# Variants of a minibinder against a DUF59 domain-containing protein

The target is a DUF59 domain-containing protein from Micrococcales.

Target sequence: MTPPRTTAEPAGDERMRQLQAARDALSYVFDPELEVDLVNLGLVYGIEHDADGTIVLTLTLTTPECPLTHRIEQDIDFHLKHVVPAYRISWVWIPRWHEGLITEEGRDMLLTAGYRVSVRKFGL

Starting binder sequence: SRREDYLDRNRRIVRRVGLEHILDRVEREFLEVAAEDPGPPEEDPRKFSKVMKKAHKKILRIIKEEKRR

Predicted complex (target, then binder):
Amino acid sequence: MTPPRTTAEPAGDERMRQLQAARDALSYVFDPELEVDLVNLGLVYGIEHDADGTIVLTLTLTTPECPLTHRIEQDIDFHLKHVVPAYRISWVWIPRWHEGLITEEGRDMLLTAGYRVSVRKFGL
Amino acid sequence: SRREDYLDRNRRIVRRVGLEHILDRVEREFLEVAAEDPGPPEEDPRKFSKVMKKAHKKILRIIKEEKRR
Repeated sequence: MTPPRTTAEPAGDERMRQLQAARDALSYVFDPELEVDLVNLGLVYGIEHDADGTIVLTLTLTTPECPLTHRIEQDIDFHLKHVVPAYRISWVWIPRWHEGLITEEGRDMLLTAGYRVSVRKFGL
Repeated sequence: SRREDYLDRNRRIVRRVGLEHILDRVEREFLEVAAEDPGPPEEDPRKFSKVMKKAHKKILRIIKEEKRR
């Protein structure tokens, strides 16, 4: 009688792979006004599975009244629909976005593109 | 097209920073990288996205060089 094999954690491994693939895909989706991706702007508050296995993208914007969510959603669909089995977007406005959420790479991209970025490390 | 939309993003940056004189170079350099994935974006969207990001980063590097001149 052979000892039982330790099963790999395929649901856990696949689950982590999906979350990482979703985050990577969002790094190709650009804010159309700032021309920097959502990840580097700090607009991705979370990526997680819900109870049904659907990936929930918790996203915000630099301003809550942004008229461009439809374009962003179209770009997300292009980059994600073939990468993960199912996803949905949860737009949130709390906590409020602030420049401190921008990554170091994002700050460099904004400065290179001609935007001014403050050195604030804390919110309001 | 999606590839053209990415190129247009880079053109807008170049114009915003006052470097219009390098637009032909920027287009050439972008298309050179984009040729690494010449097929329809829908065939391999992940590869397409990686190539577009690579092209964009190259253009930003060129802009940085020109700003130092």

All structures and binding effects described here are predicted by computation, not measured in a laboratory.

## Design 1: R2Q/L60R

With the starting binder as the reference, is R2Q/L60R beneficial, detrimental or neutral?

Prediction: Strongly detrimental. In binder helix 1, Q2 still rests on target F78 but lacks the arginine's salt bridge to target D75. In helix 3, R60 keeps the leucine's contacts with target M109 and T112 and adds a salt bridge to target E105. The cost may come from the lost bridge, from placing a charge against a largely nonpolar patch, or both.

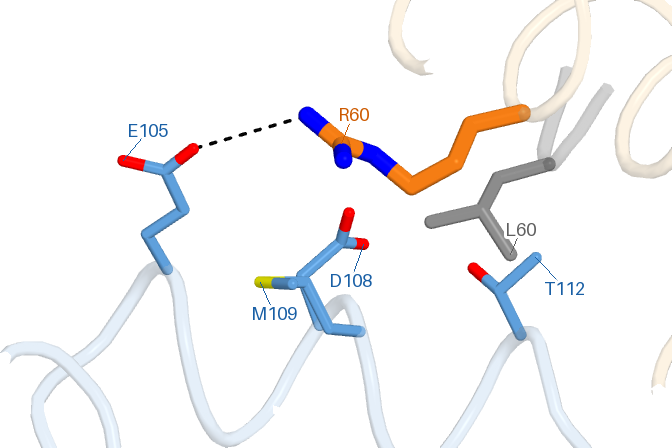
L60R near target E105, D108, M109 and T112, with the old side chain in gray, the new one in orange and target residues in blue. These views use one predicted model apiece and draw its polar contacts as dashes; only those that persist from model to model count as bonds in the text.

## Design 2: S49H

What is the net effect on binding when the reference receives S49H?

Prediction: A large net loss. Binder S49, in helix 3, lies against target Y28 and hydrogen-bonds to target H79. Histidine keeps both interactions and adds packing against target F78 and H79, but neighboring binder F48 loses its contact with F78. The ring may be too bulky to fit without disturbing its surroundings.

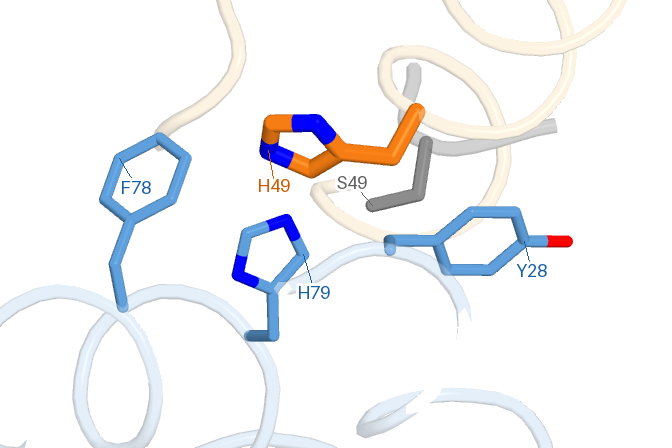
S49H beside target Y28, F78 and H79.

## Design 3: R12K/R16S

Is binding impaired by R12K/R16S?

Prediction: Yes, severely. In the reference, both helix 1 arginines form salt bridges with target E35. Binder R16 also hydrogen-bonds to the backbone of target A113, and meets target Y115 through both packing and a hydrogen bond. The variant has no reliably modelled binding mode. Serine is probably too short to sustain this network, although R12K may contribute too.

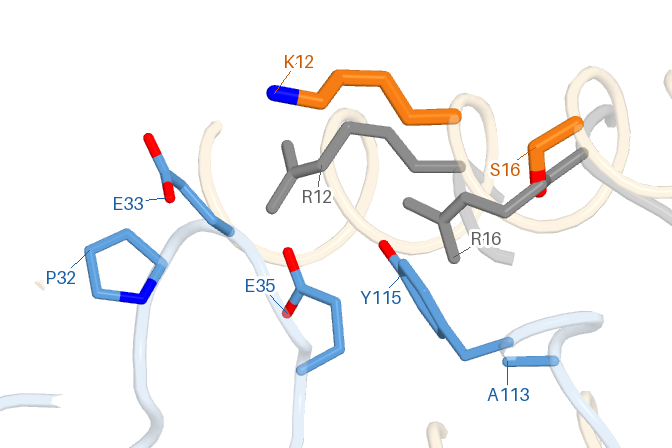
R12K and R16S with target P32, E33, E35, A113 and Y115.

## Design 4: R2H/K50L

Which label fits R2H/K50L: beneficial, detrimental or neutral?

Prediction: Neutral, so the reference stays. Binder H2 retains contact with target F78, and L50 in helix 3 lies against target Y28 as the lysine does. Position 2 loses its salt bridge to target D75, but binder R9 now pairs with that aspartate, which may compensate.

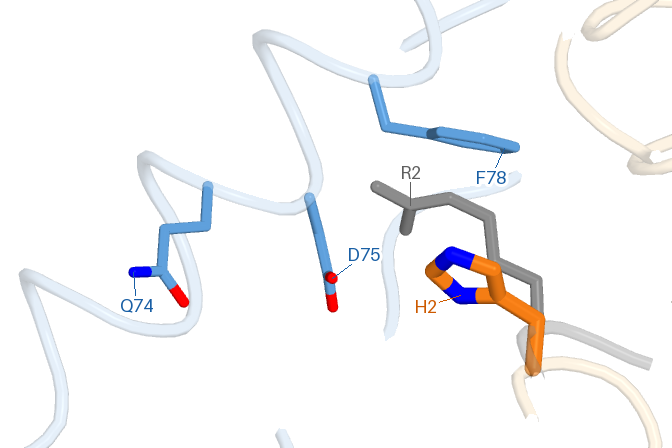
R2H near target Q74, D75 and F78.

## Design 5: R9M/L31F

What net effect does R9M/L31F have on binding?

Prediction: A net gain, and this design becomes the reference. In helix 1, M9 covers target F30 and E35 as the arginine does, and binder Y6 gains a contact with F30. An uncharged, flexible methionine plausibly suits that aromatic ring. Binder position 31, in helix 2, has no lasting target contact with either side chain, so any effect there is probably indirect. Neither change can be credited alone.

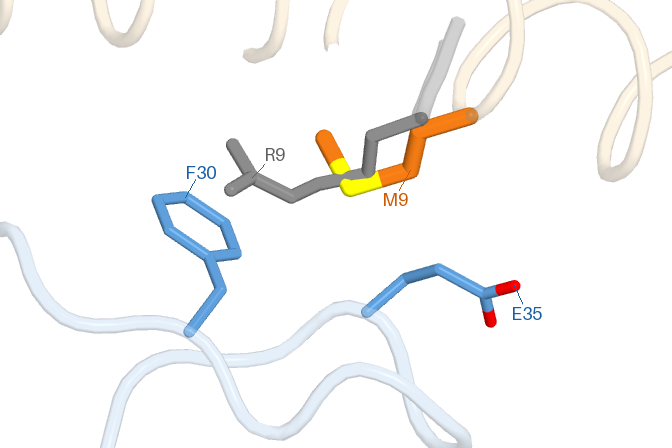
R9M beside target F30 and E35.

## Design 6: P41L/K50Y

Does P41L/K50Y impair binding?

Prediction: No, binding is preserved, and the reference is unchanged. Binder loop position 41 loses its contact with target F78, and Y50 only grazes target Y28. Elsewhere, binder R46 loses its salt bridge to target D24, while binder Y6 gains a hydrogen bond to the backbone of Y28. The lost contacts may be minor, or offset by the new bond.

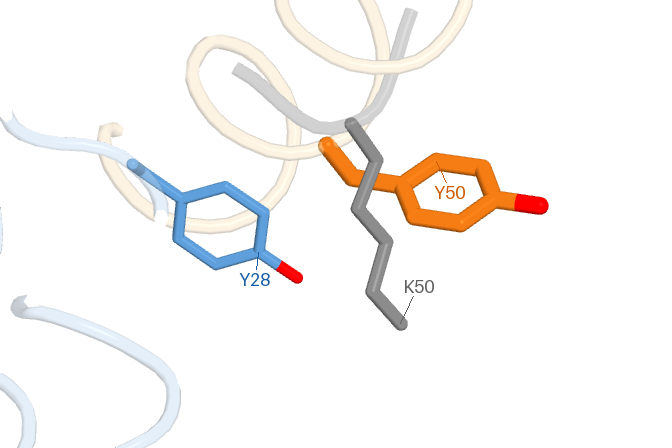
K50Y next to target Y28.

## Design 7: R2W/P41V

Is R2W/P41V best called beneficial, detrimental or neutral?

Prediction: Detrimental. Binder W2 spreads over target F78 and H79 but cannot form the salt bridge to target D75. V41 loses the proline's contact with F78, while binder R46 gains one with target V83. Since design 6 tolerates losing the same loop contact, the missing bridge is the likelier cause.

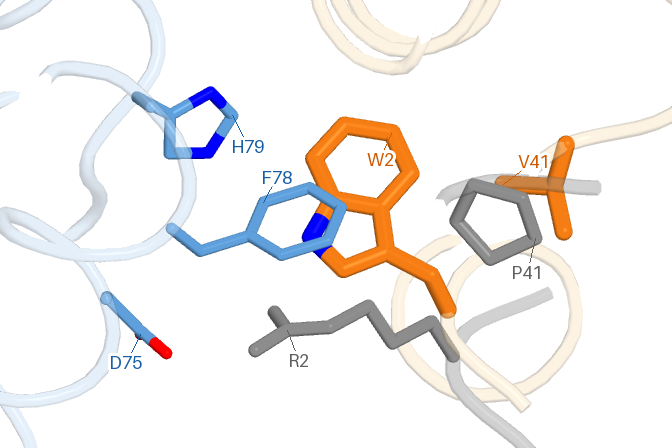
R2W and P41V with target D75, F78 and H79.

## Design 8: K57A/K64H

On balance, what happens to binding with K57A/K64H?

Prediction: A net loss. In helix 3, binder K57 pairs with target E105, and K64 pairs with target D108 while resting on T112. Alanine makes no stable target contact, and histidine only brushes T112. This acidic stretch of the target appears to favor long, positive side chains, though the two changes cannot be weighed separately.

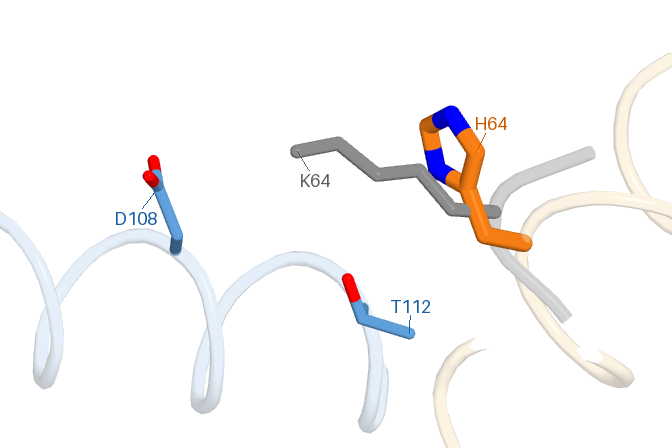
K64H near target D108 and T112.

## Design 9: L60W

Is binding weakened by L60W?

Prediction: Yes, it is weakened. Binder W60 keeps the contacts with target M109 and T112 and also reaches A113. Further along helix 3, however, binder R46, K50 and K53 lose interactions with target D24, Y28 and the S27 backbone, respectively. Binder Y6 gains hydrogen bonds to target H79 and the Y28 backbone. The large ring may shift how the helix sits, at a cost that outweighs the added contacts.

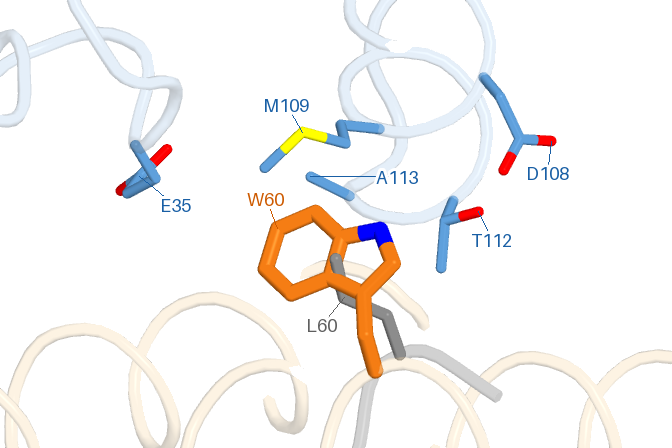
L60W among target E35, D108, M109, T112 and A113.

## Design 10: R2Y

Which describes R2Y: beneficial, detrimental or neutral?

Prediction: Detrimental. Tyrosine preserves the packing against target F78 but gives up the salt bridge to target D75. This single change supports the inference that D75 needs a positive partner. Binder R9 can fill that role in design 4, but the reference now has methionine there.

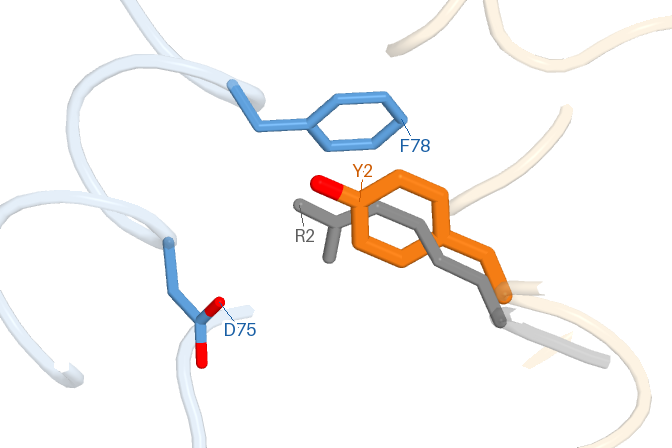
R2Y beside target D75 and F78.

## Design 11: R16M

What is the net effect of R16M on binding?

Prediction: A large net loss. Methionine is long, but it lacks the charge and hydrogen-bond donors with which binder R16 engages target E35, Y115 and the A113 backbone. The variant cannot be placed on the target with confidence, so its contacts are unknown. Replacing R16 alone is enough for this loss, which suggests that its polar network anchors helix 1.

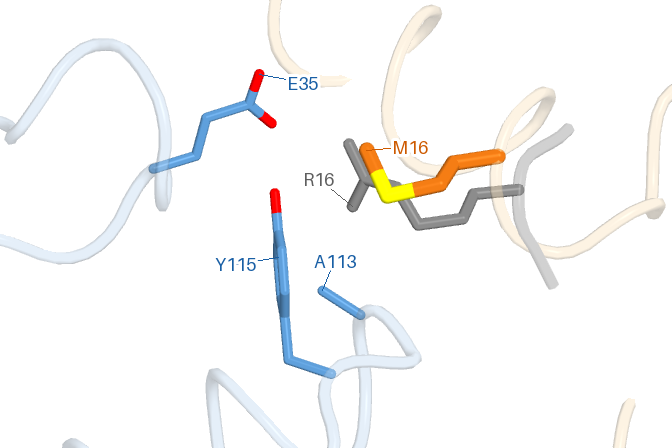
R16M with target E35, A113 and Y115.

## Design 12: R46E

Is binding impaired by R46E?

Prediction: Not at all; it is enhanced, and R46E joins R9M/L31F in the reference. Binder R46, early in helix 3, forms a salt bridge with target D24. Glutamate instead puts a negative charge near that aspartate, which would normally be unfavorable. These contacts do not explain the gain.

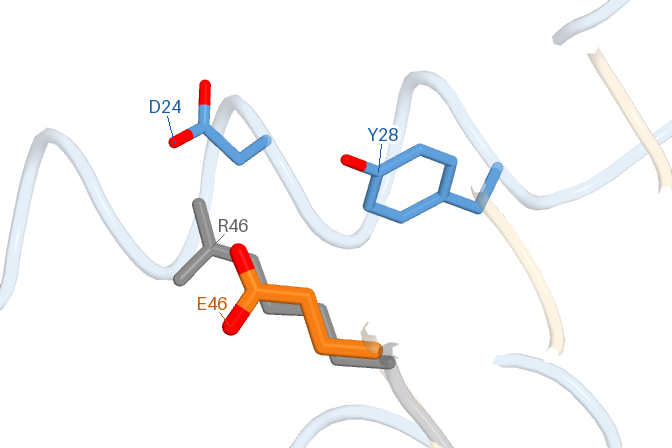
R46E near target D24 and Y28.

## Design 13: P45T/S49G

Does P45T/S49G count as beneficial, detrimental or neutral?

Prediction: Beneficial, and both changes enter the reference. Binder T45 rests on target F78, as the proline does in the preceding reference. G49 gives up the serine's hydrogen bond to target H79 and only skims that residue and Y28. Together with the S49H result, this suggests that small size matters more than a hydrogen bond at position 49, although P45T may also contribute.

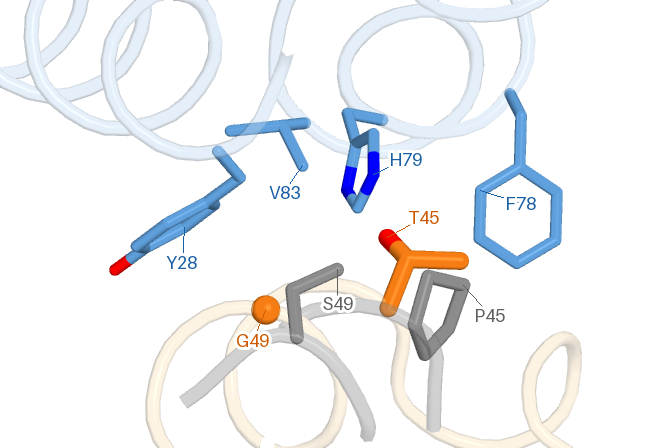
P45T and S49G with target Y28, F78, H79 and V83.

## Design 14: I13T/K53L

How does binding change overall with I13T/K53L?

Prediction: It falls sharply. In the reference, I13 of helix 1 sits against target E35 and A113, while K53 of helix 3 hydrogen-bonds to target S27 and lies along Y28. No dependable model of the variant's complex emerges. The smaller, more polar threonine may weaken the packing, and leucine cannot supply the lysine's hydrogen bond.

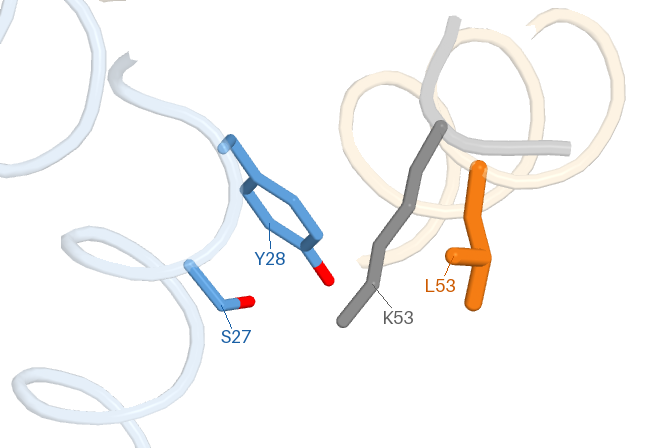
K53L near target S27 and Y28, with the variant overlaid on the reference's pose.

## Design 15: E46K/K64L

Does binding suffer with E46K/K64L?

Prediction: No, it holds, and the reference stays. Binder position 46 trades packing on target V83 for a glancing contact with target Y28. L64 loses the salt bridge to target D108 and scarcely reaches T112. Meanwhile, binder K53 gains a salt bridge to target D37 and a hydrogen bond to the target S27 backbone, which may balance the losses.

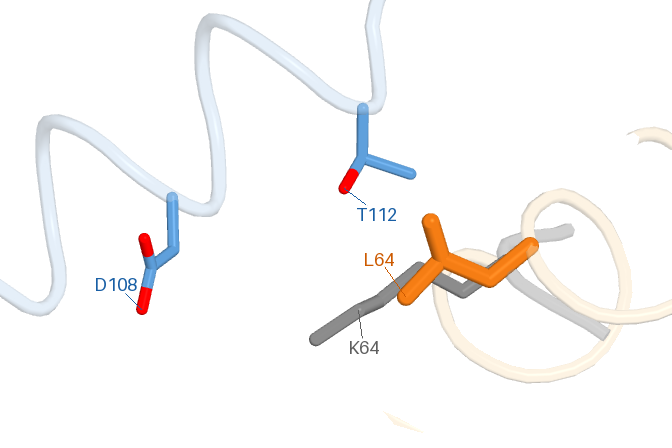
K64L beside target D108 and T112.

## Design 16: I13H/T45Y

Which label suits I13H/T45Y: beneficial, detrimental or neutral?

Prediction: Strongly detrimental. Rings replace binder I13, which contacts target E35 and A113, and binder T45, which contacts target F78. The resulting complex is too uncertain for new contacts to be assigned. Designs 14 and 16 both replace I13, pointing to a need for aliphatic packing there, but neither isolates that change.

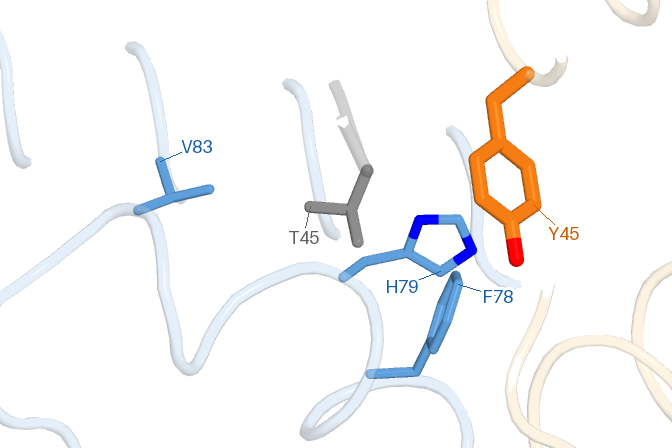
T45Y near target F78, H79 and V83, with the variant superimposed on the reference's pose.

## Design 17: K53M

What is the net effect on binding of adding K53M to the reference?

Prediction: No net effect, and the change is not kept. Binder K53 hydrogen-bonds to target S27 and touches Y28, whereas methionine settles against target F30 and D37. New packing apparently substitutes for the old contacts. The charge thus seems dispensable, which adds to the suspicion on I13T in design 14.

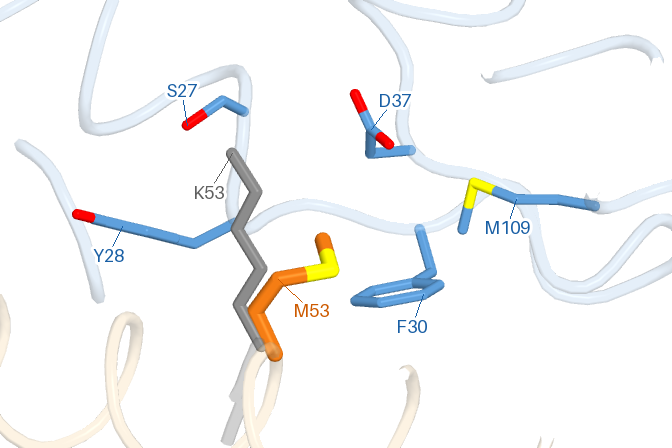
K53M among target S27, Y28, F30, D37 and M109.

## Design 18: E46L

Does E46L impair binding?

Prediction: No, binding is preserved, and the reference keeps E46. The glutamate contacts target V83, while leucine also reaches target A21, A25 and Y28. Binder T45 gains packing on target H79 and a hydrogen bond to its backbone, and binder K53 switches its hydrogen bond to the backbone of target S27. The broader contact brings no clear benefit, suggesting that position 46 accepts quite different chemistries.

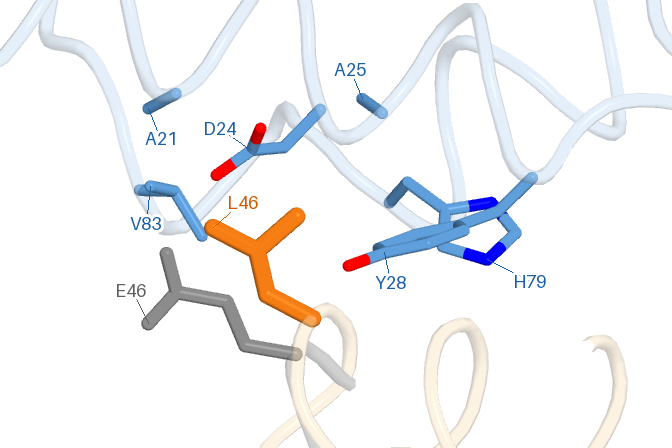
E46L with target A21, D24, A25, Y28, H79 and V83.

## Design 19: D5R/T45P

Is D5R/T45P beneficial, detrimental or neutral?

Prediction: Neutral, so neither change is kept. In helix 1, D5 makes only slight contact with target R71. Arginine forms a salt bridge with target D75 but also sits near the positive R71, so attraction and repulsion may cancel. Binder P45 keeps the contact with target F78, and its backbone hydrogen-bonds to target H79. Tolerance of the restored proline hints that S49G drives the gain in design 13, though D5R clouds the comparison.

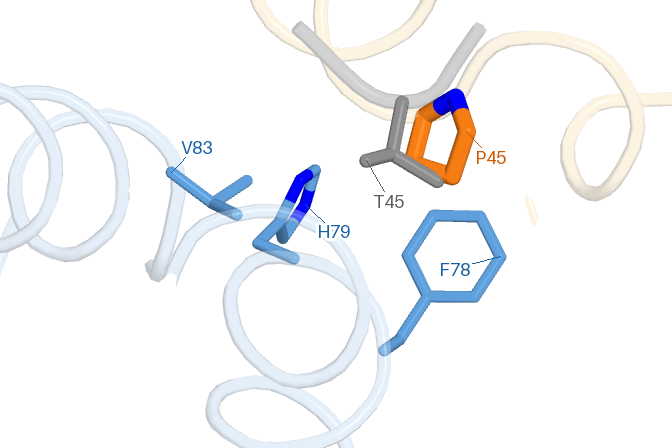
T45P beside target F78, H79 and V83.

## The resulting binder: R9M/L31F/P45T/R46E/S49G

The best design overall is design 13, which is predicted to bind far better than the starting binder and has a confidently modelled interface.

Final binder sequence: SRREDYLDMNRRIVRRVGLEHILDRVEREFFEVAAEDPGPPEEDTEKFGKVMKKAHKKILRIIKEEKRR

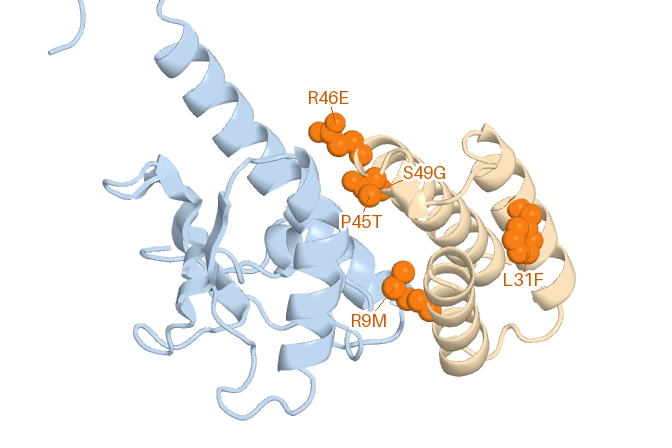
The whole final complex, with the target in pale blue, the binder in pale orange and side chains that differ from the start as orange spheres.

## What this target wants from a binder

In binder helix 1, the predictions most clearly favor arginine at position 16, where it links target E35, A113 and Y115, with binder R12 also pairing with E35. They favor arginine at position 2 as a partner for target D75 and, less certainly, isoleucine at 13. Binder M9 and Y6 cover target F30, although the benefit of M9 is seen only together with binder F31.

In binder helix 3, the predictions favor a very small residue at 49, facing target Y28 and H79, and a medium-sized nonpolar one such as leucine at 60, against target M109 and T112. Lysines at 57 and 64 complement target E105 and D108, though one design loses K64 at no net cost. Position 53 accepts lysine or methionine. At 46, glutamate is preferred to arginine, and leucine does about as well as glutamate.

The predictions argue against replacing binder R16, leaving target D75 without a positive partner, and adding bulk at binder positions 49 or 60. They also caution against judging a change by its own new contacts, since S49H and L60W each touch more of the target while contacts elsewhere are lost.